# Reading substitutions in a minibinder against an ABC transporter substrate-binding protein

The target, a bacterial ABC transporter substrate-binding protein: MKKIIMLLMGLSMVAFGKEPAKIKVGITQIMEHQALDSAREGFIKALKDGGYGDAKIDYQNAQGDFGTAQMIANSFVQDKKDIILAISTPSAQAAYNATKKIPILITAVTDAESAGLVGDNITGTSDAAPIYKQLEIITKLLPNAKKVGIIYNTSEQNSQVQVAQAKVEAAKLGLEIVETGITTINDMAIGLDSLLPKVDVLYTPTDNLVVASTPLLLEKANKAGKPVIGSVEDQVMQGALVTETIDYEKLGYQTGEVAVQVLKGTVPNTIPIETLKDTQLIINKKAAEKYNVDLSSKALEGAKQY

The starting binder, 63 residues long: DDRELRRLERQYRRAQRRRRRLKRRARGGKGPREVRRRLAIVEFFLDMLERQIQRLERRRRRR

The site has two main parts. Binder helix 1 faces an acidic patch around target Asp111 and Glu113. Binder helix 2 lies along the target helix bearing Gln160, Ala164 and Val168, and reaches target Tyr152 and Thr154.

All structures and outcomes here are computed, not measured. Each trial makes one substitution in the template, the best binder so far.

## 1. Alanine 40 to leucine

Binder Ala40, in helix 2, rests against target Val168. What does leucine do here?

Prediction: Binding is about as likely as before, by the model. Leucine meets the same valine and finds no new partner.

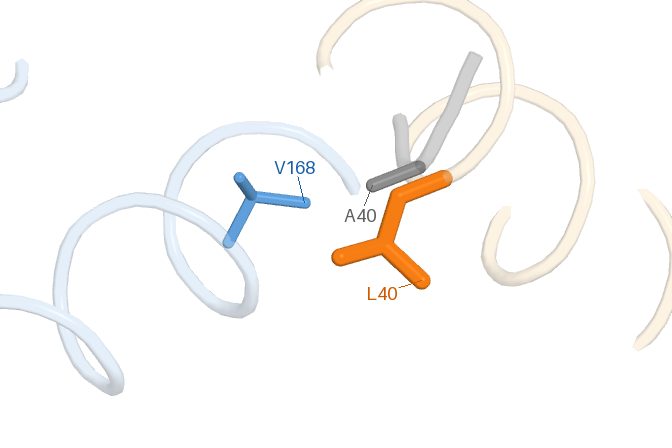
Alanine 40 (gray) to leucine (orange), with target Val168 (blue). Each close-up shows one of several predicted models, with close polar atoms joined by dashes; the description keeps to bonds found in a majority of the models.

## 2. Arginine 18 to histidine

Binder Arg18, in helix 1, forms salt bridges with target Asp111 and Glu113 and hydrogen-bonds to Ser114. How does histidine compare?

Prediction: It is far superior by the score and enters the template. His18 lies against target Glu113 and Ser114. Binder Arg21 gains a hydrogen bond to the Glu113 backbone, binder Arg25 a salt bridge to Glu113, and binder Gln11 a hydrogen bond to target Gln93. The compact ring may let neighboring side chains settle closer.

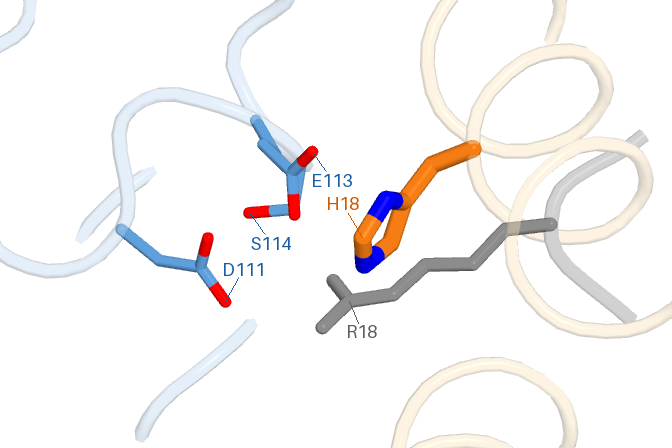
Arginine 18 to histidine, with target Asp111, Glu113 and Ser114.

## 3. Glutamine 52 to leucine

Binder Gln52, in helix 2, hydrogen-bonds to target Tyr152 and Gln160 and touches Thr154. What happens with leucine?

Prediction: The substitution is predicted to impair binding greatly, so the template stands. Leucine still touches Thr154 but cannot form either hydrogen bond, which probably explains the loss. Binder Met48 also loses contact with target Ala164.

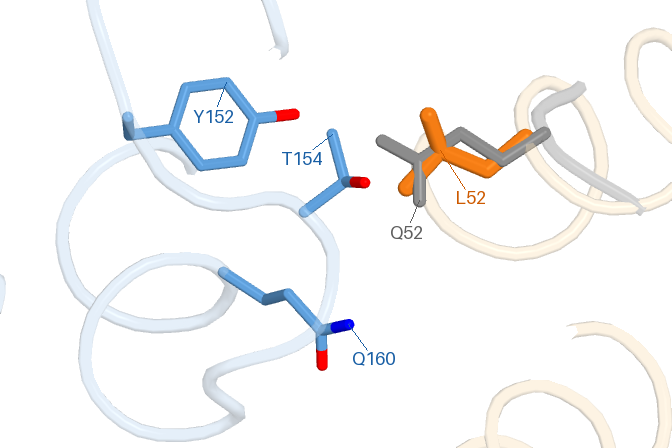
Glutamine 52 to leucine, with target Tyr152, Thr154 and Gln160.

## 4. Glutamine 52 to serine

What if the same glutamine, bonded to target Tyr152 and Gln160, becomes serine?

Prediction: By the model, this design is much less likely to bind, and Gln52 stays. Serine only grazes target Thr154 and Gln160, although binder Leu49 now meets Gln160. Polarity alone seems insufficient without glutamine's reach.

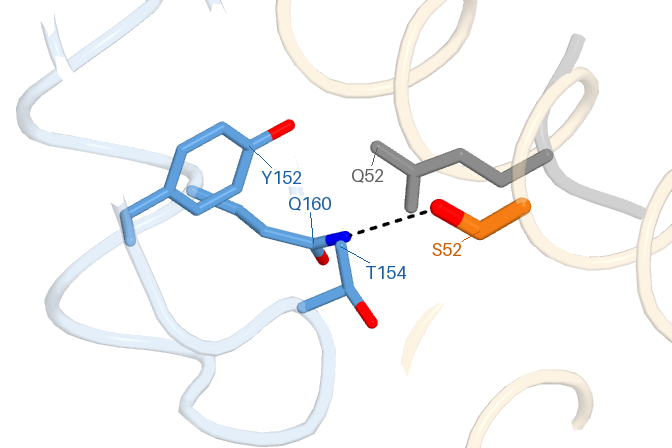
Glutamine 52 to serine, with target Tyr152, Thr154 and Gln160.

## 5. Phenylalanine 44 to valine

Binder Phe44, in helix 2, covers target Ala164, Lys167 and Val168. How does valine fare?

Prediction: Valine is predicted to improve binding greatly and joins His18 in the template. It keeps the Ala164 and Lys167 contacts, and binder Met48 now reaches Lys167 too. Binder Glu4 trades a hydrogen bond with target Ser155 for contact with Thr183, binder Gln11 switches its bond from target Gln93 to the Thr154 backbone, and binder Arg14 eases off target Gly116. Less bulk may let the whole binder sit more snugly.

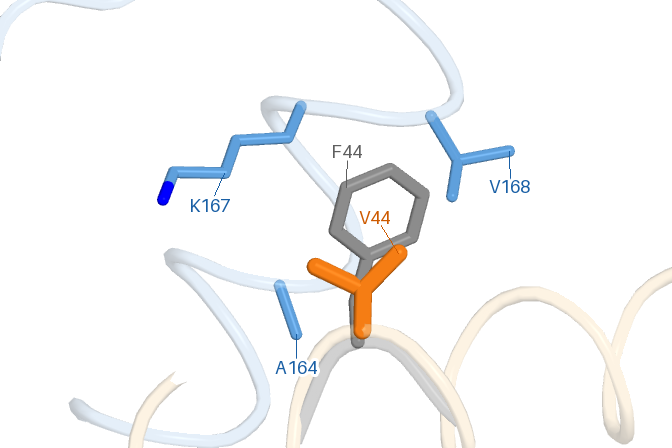
Phenylalanine 44 to valine, with target Ala164, Lys167 and Val168.

## 6. Glutamate 9 to glutamine

Binder Glu9, in helix 1, has no lasting target contact. Does neutral glutamine change anything?

Prediction: The design is level with the template by the score and is not kept. Glutamine likewise finds no partner.

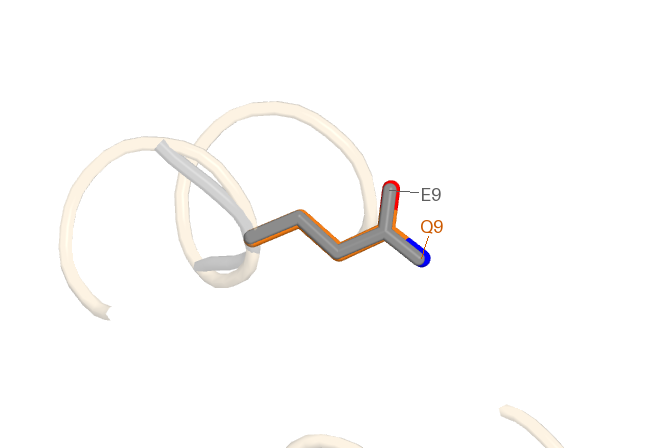
Glutamate 9 to glutamine, with no target residue nearby.

## 7. Glutamate 4 to tyrosine

Binder Glu4, in helix 1, touches target Thr183. What does tyrosine bring?

Prediction: Little change in binding is expected, and Glu4 stays. Tyrosine contacts target Thr183 and Thr154, hydrogen-bonding to the latter, while binder Arg14 regains target Gly116. The contacts do not explain the lack of benefit.

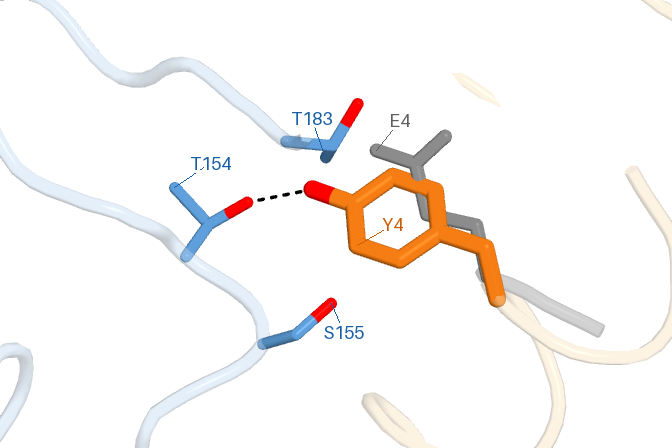
Glutamate 4 to tyrosine, with target Thr154, Ser155 and Thr183.

## 8. Glutamate 50 to alanine

Binder Glu50, in helix 2, does not engage the target. What follows from helix-favoring alanine?

Prediction: The model finds binding about equally likely, leaving the template unchanged. Alanine also stays clear of the target.

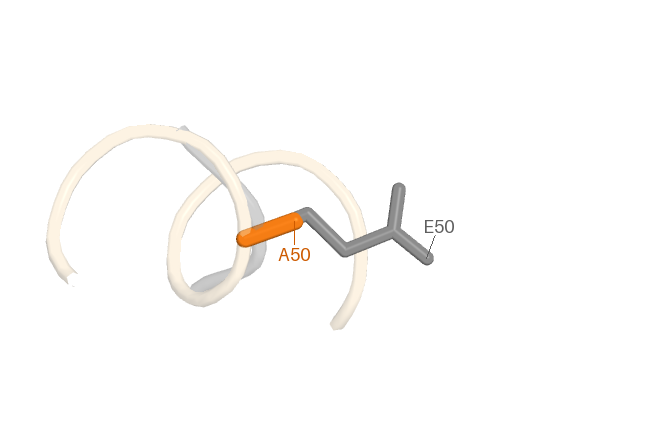
Glutamate 50 to alanine, with no target residue nearby.

## 9. Arginine 37 to glutamine

Binder Arg37, in helix 2, forms a salt bridge with target Glu169. How does glutamine compare?

Prediction: The two roughly tie by the score, and Arg37 remains. Glutamine loses the bridge and only brushes target Lys172, suggesting that this charge pair contributes little.

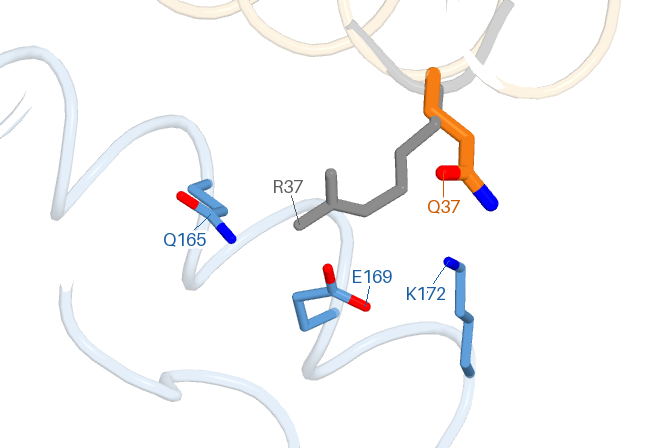
Arginine 37 to glutamine, with target Gln165, Glu169 and Lys172.

## 10. Valine 35 to asparagine

Binder Val35, in helix 2, lacks a regular partner on the target. What does polar asparagine do?

Prediction: Modelled binding hardly moves, so the template stands. Asparagine also lies outside the interface.

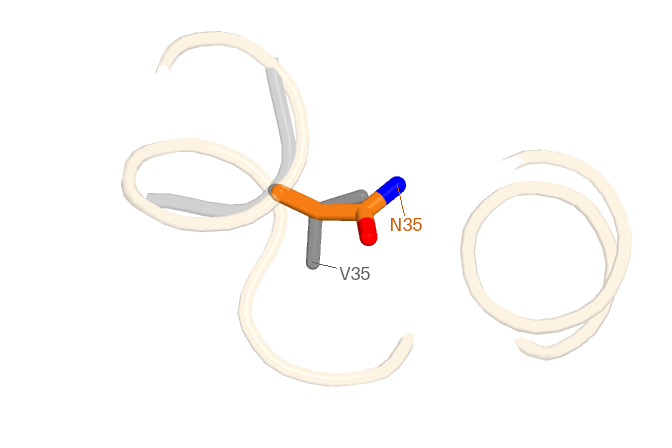
Valine 35 to asparagine, with no target residue nearby.

## 11. Arginine 51 to glutamate

Binder Arg51, in helix 2, pairs with target Glu179 near Lys167 in the starting design, but has no persistent contact in the template. What if its charge is reversed?

Prediction: The substitution is predicted neither to improve nor to impair binding and is set aside. Glutamate forms no lasting bridge to target Lys167.

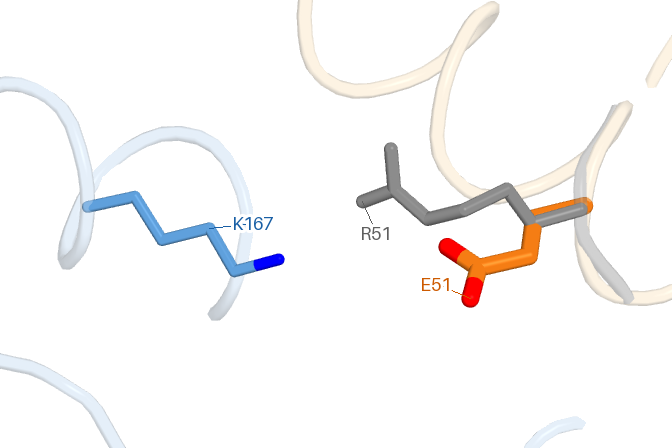
Arginine 51 to glutamate, with target Lys167.

## 12. Arginine 14 to threonine

Binder Arg14, in helix 1, skims target Gln93, Asn97, Ser114, Ala115 and Gly116. How does threonine fare?

Prediction: It is comparable by the score and is not adopted. Threonine rests on target Ala115, perhaps offsetting the loss of several glancing contacts.

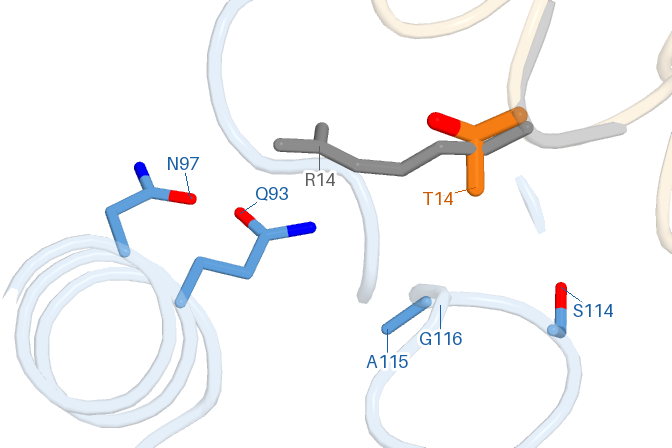
Arginine 14 to threonine, with target Gln93, Asn97 and Ser114 through Gly116.

## 13. Arginine 14 to asparagine

What if asparagine replaces that arginine, with its loose contacts around target Ala115?

Prediction: Binding is about as likely, by the model, and Arg14 stays. Asparagine touches target Ala115 and Gly116 and hydrogen-bonds to the Ala115 backbone. Binder Val44 and Phe45 pick up target Val168 and Val161, respectively. With three side chains faring alike, position 14 appears permissive.

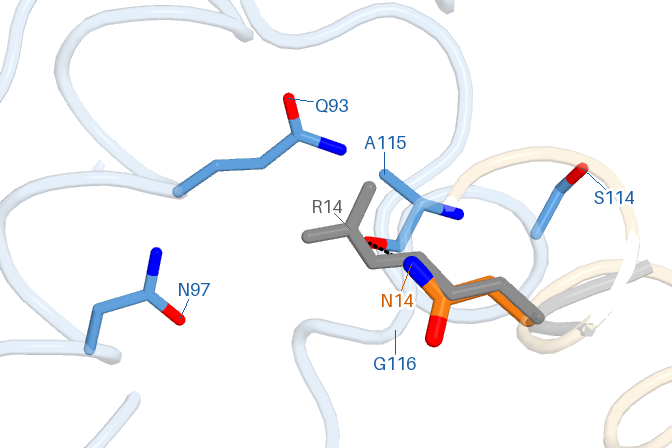
Arginine 14 to asparagine, with target Gln93, Asn97 and Ser114 through Gly116.

## 14. Arginine 25 to alanine

Binder Arg25, in helix 1, forms a salt bridge with target Glu113. What happens with alanine?

Prediction: Computed binding holds steady, and the template is retained. Alanine makes no stable contact and binder Arg21 also loses its Glu113 bridge, while binder Gln52 gains contact with target Thr154. These bridges seem dispensable, perhaps because water competes for the charges.

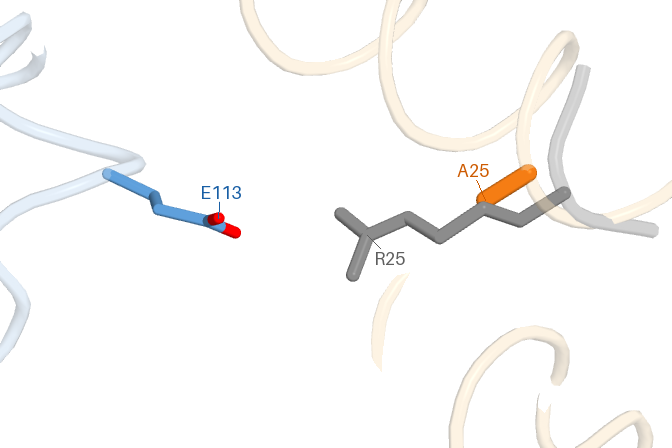
Arginine 25 to alanine, with target Glu113.

## 15. Arginine 7 to glutamate

Binder Arg7, in helix 1, leans on target Phe66. What does glutamate do there?

Prediction: It is neither superior nor inferior by the score, so Arg7 remains. Glutamate meets target Ser155 instead, possibly an even trade.

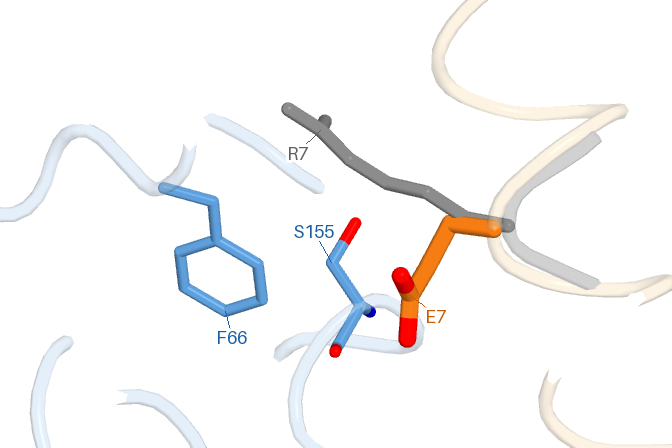
Arginine 7 to glutamate, with target Phe66 and Ser155.

## 16. Arginine 21 to valine

Binder Arg21, in helix 1, holds target Glu113 through a salt bridge and a backbone hydrogen bond. How does valine compare?

Prediction: The model expects similar binding, and the template stays. Valine has no consistent target contact, but binder Arg14 settles onto target Ala115 and Gly116 and bonds to the Ala115 backbone, which may compensate.

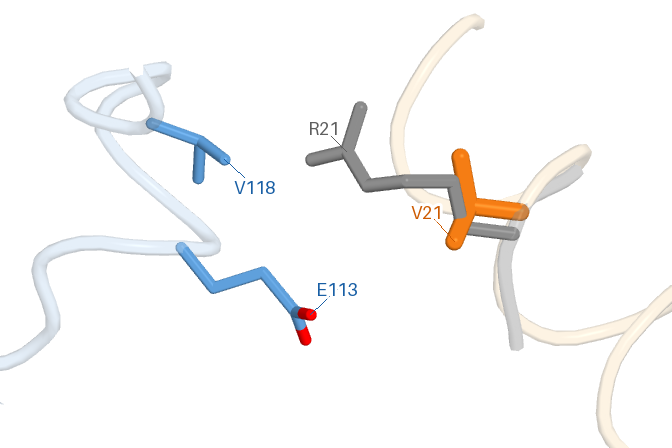
Arginine 21 to valine, with target Glu113 and Val118.

## 17. Phenylalanine 45 to tyrosine

Binder Phe45, in helix 2, lies against target Gln157 and Gln160. What effect does tyrosine's hydroxyl have?

Prediction: Predicted binding is essentially unchanged, and Phe45 stays. Tyrosine keeps both contacts, hydrogen-bonds to Gln157 and reaches target Val161. Binder Glu4 again bonds to target Ser155, while binder Gln11 returns from target Thr154 to Gln93. The two arrangements seem equivalent.

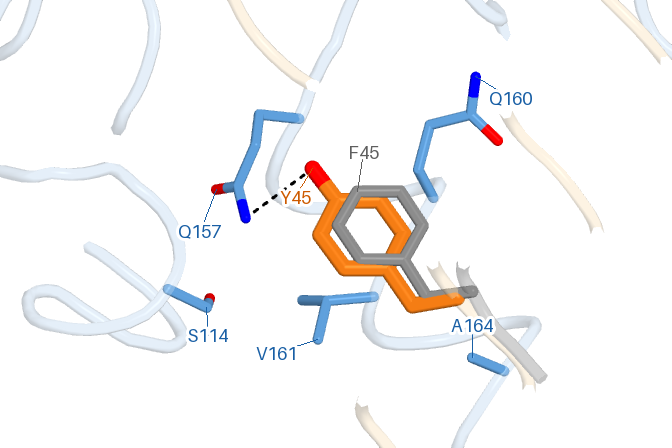
Phenylalanine 45 to tyrosine, with target residues including Gln157, Gln160 and Val161.

## What this target wants from a binder

The best design carries arginine 18 to histidine and phenylalanine 44 to valine. By the model, it is far more likely to bind than the starting binder, and its interface is predicted with confidence.

Its sequence: DDRELRRLERQYRRAQRHRRRLKRRARGGKGPREVRRRLAIVEVFLDMLERQIQRLERRRRRR

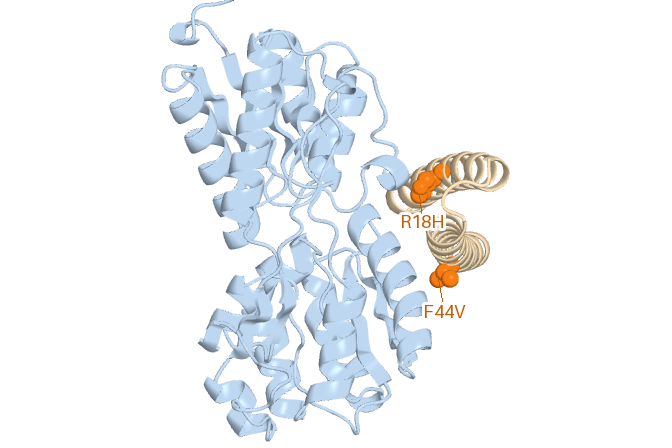
The final complex, with the target pale blue, the binder pale orange, and binder His18 and Val44 as orange spheres.

The predictions favor compact side chains at two binder positions: histidine over arginine at 18, against target Glu113 and Ser114, and valine over phenylalanine at 44, against target Ala164 and Lys167. At binder position 52 they favor glutamine, which can hydrogen-bond to both target Tyr152 and Gln160. Nonpolar leucine and short serine are the choices to avoid there.

Binder Ile41, Phe45 and Met48 supply a hydrophobic face along the target helix. Tyrosine serves about as well at 45, while 41 and 48 are untested. The binder's arginines at 7, 14, 21, 25 and 37 each appear replaceable on their own. Overall, the predictions seem to favor close fit and well-placed hydrogen bonds over simply adding contacts or salt bridges.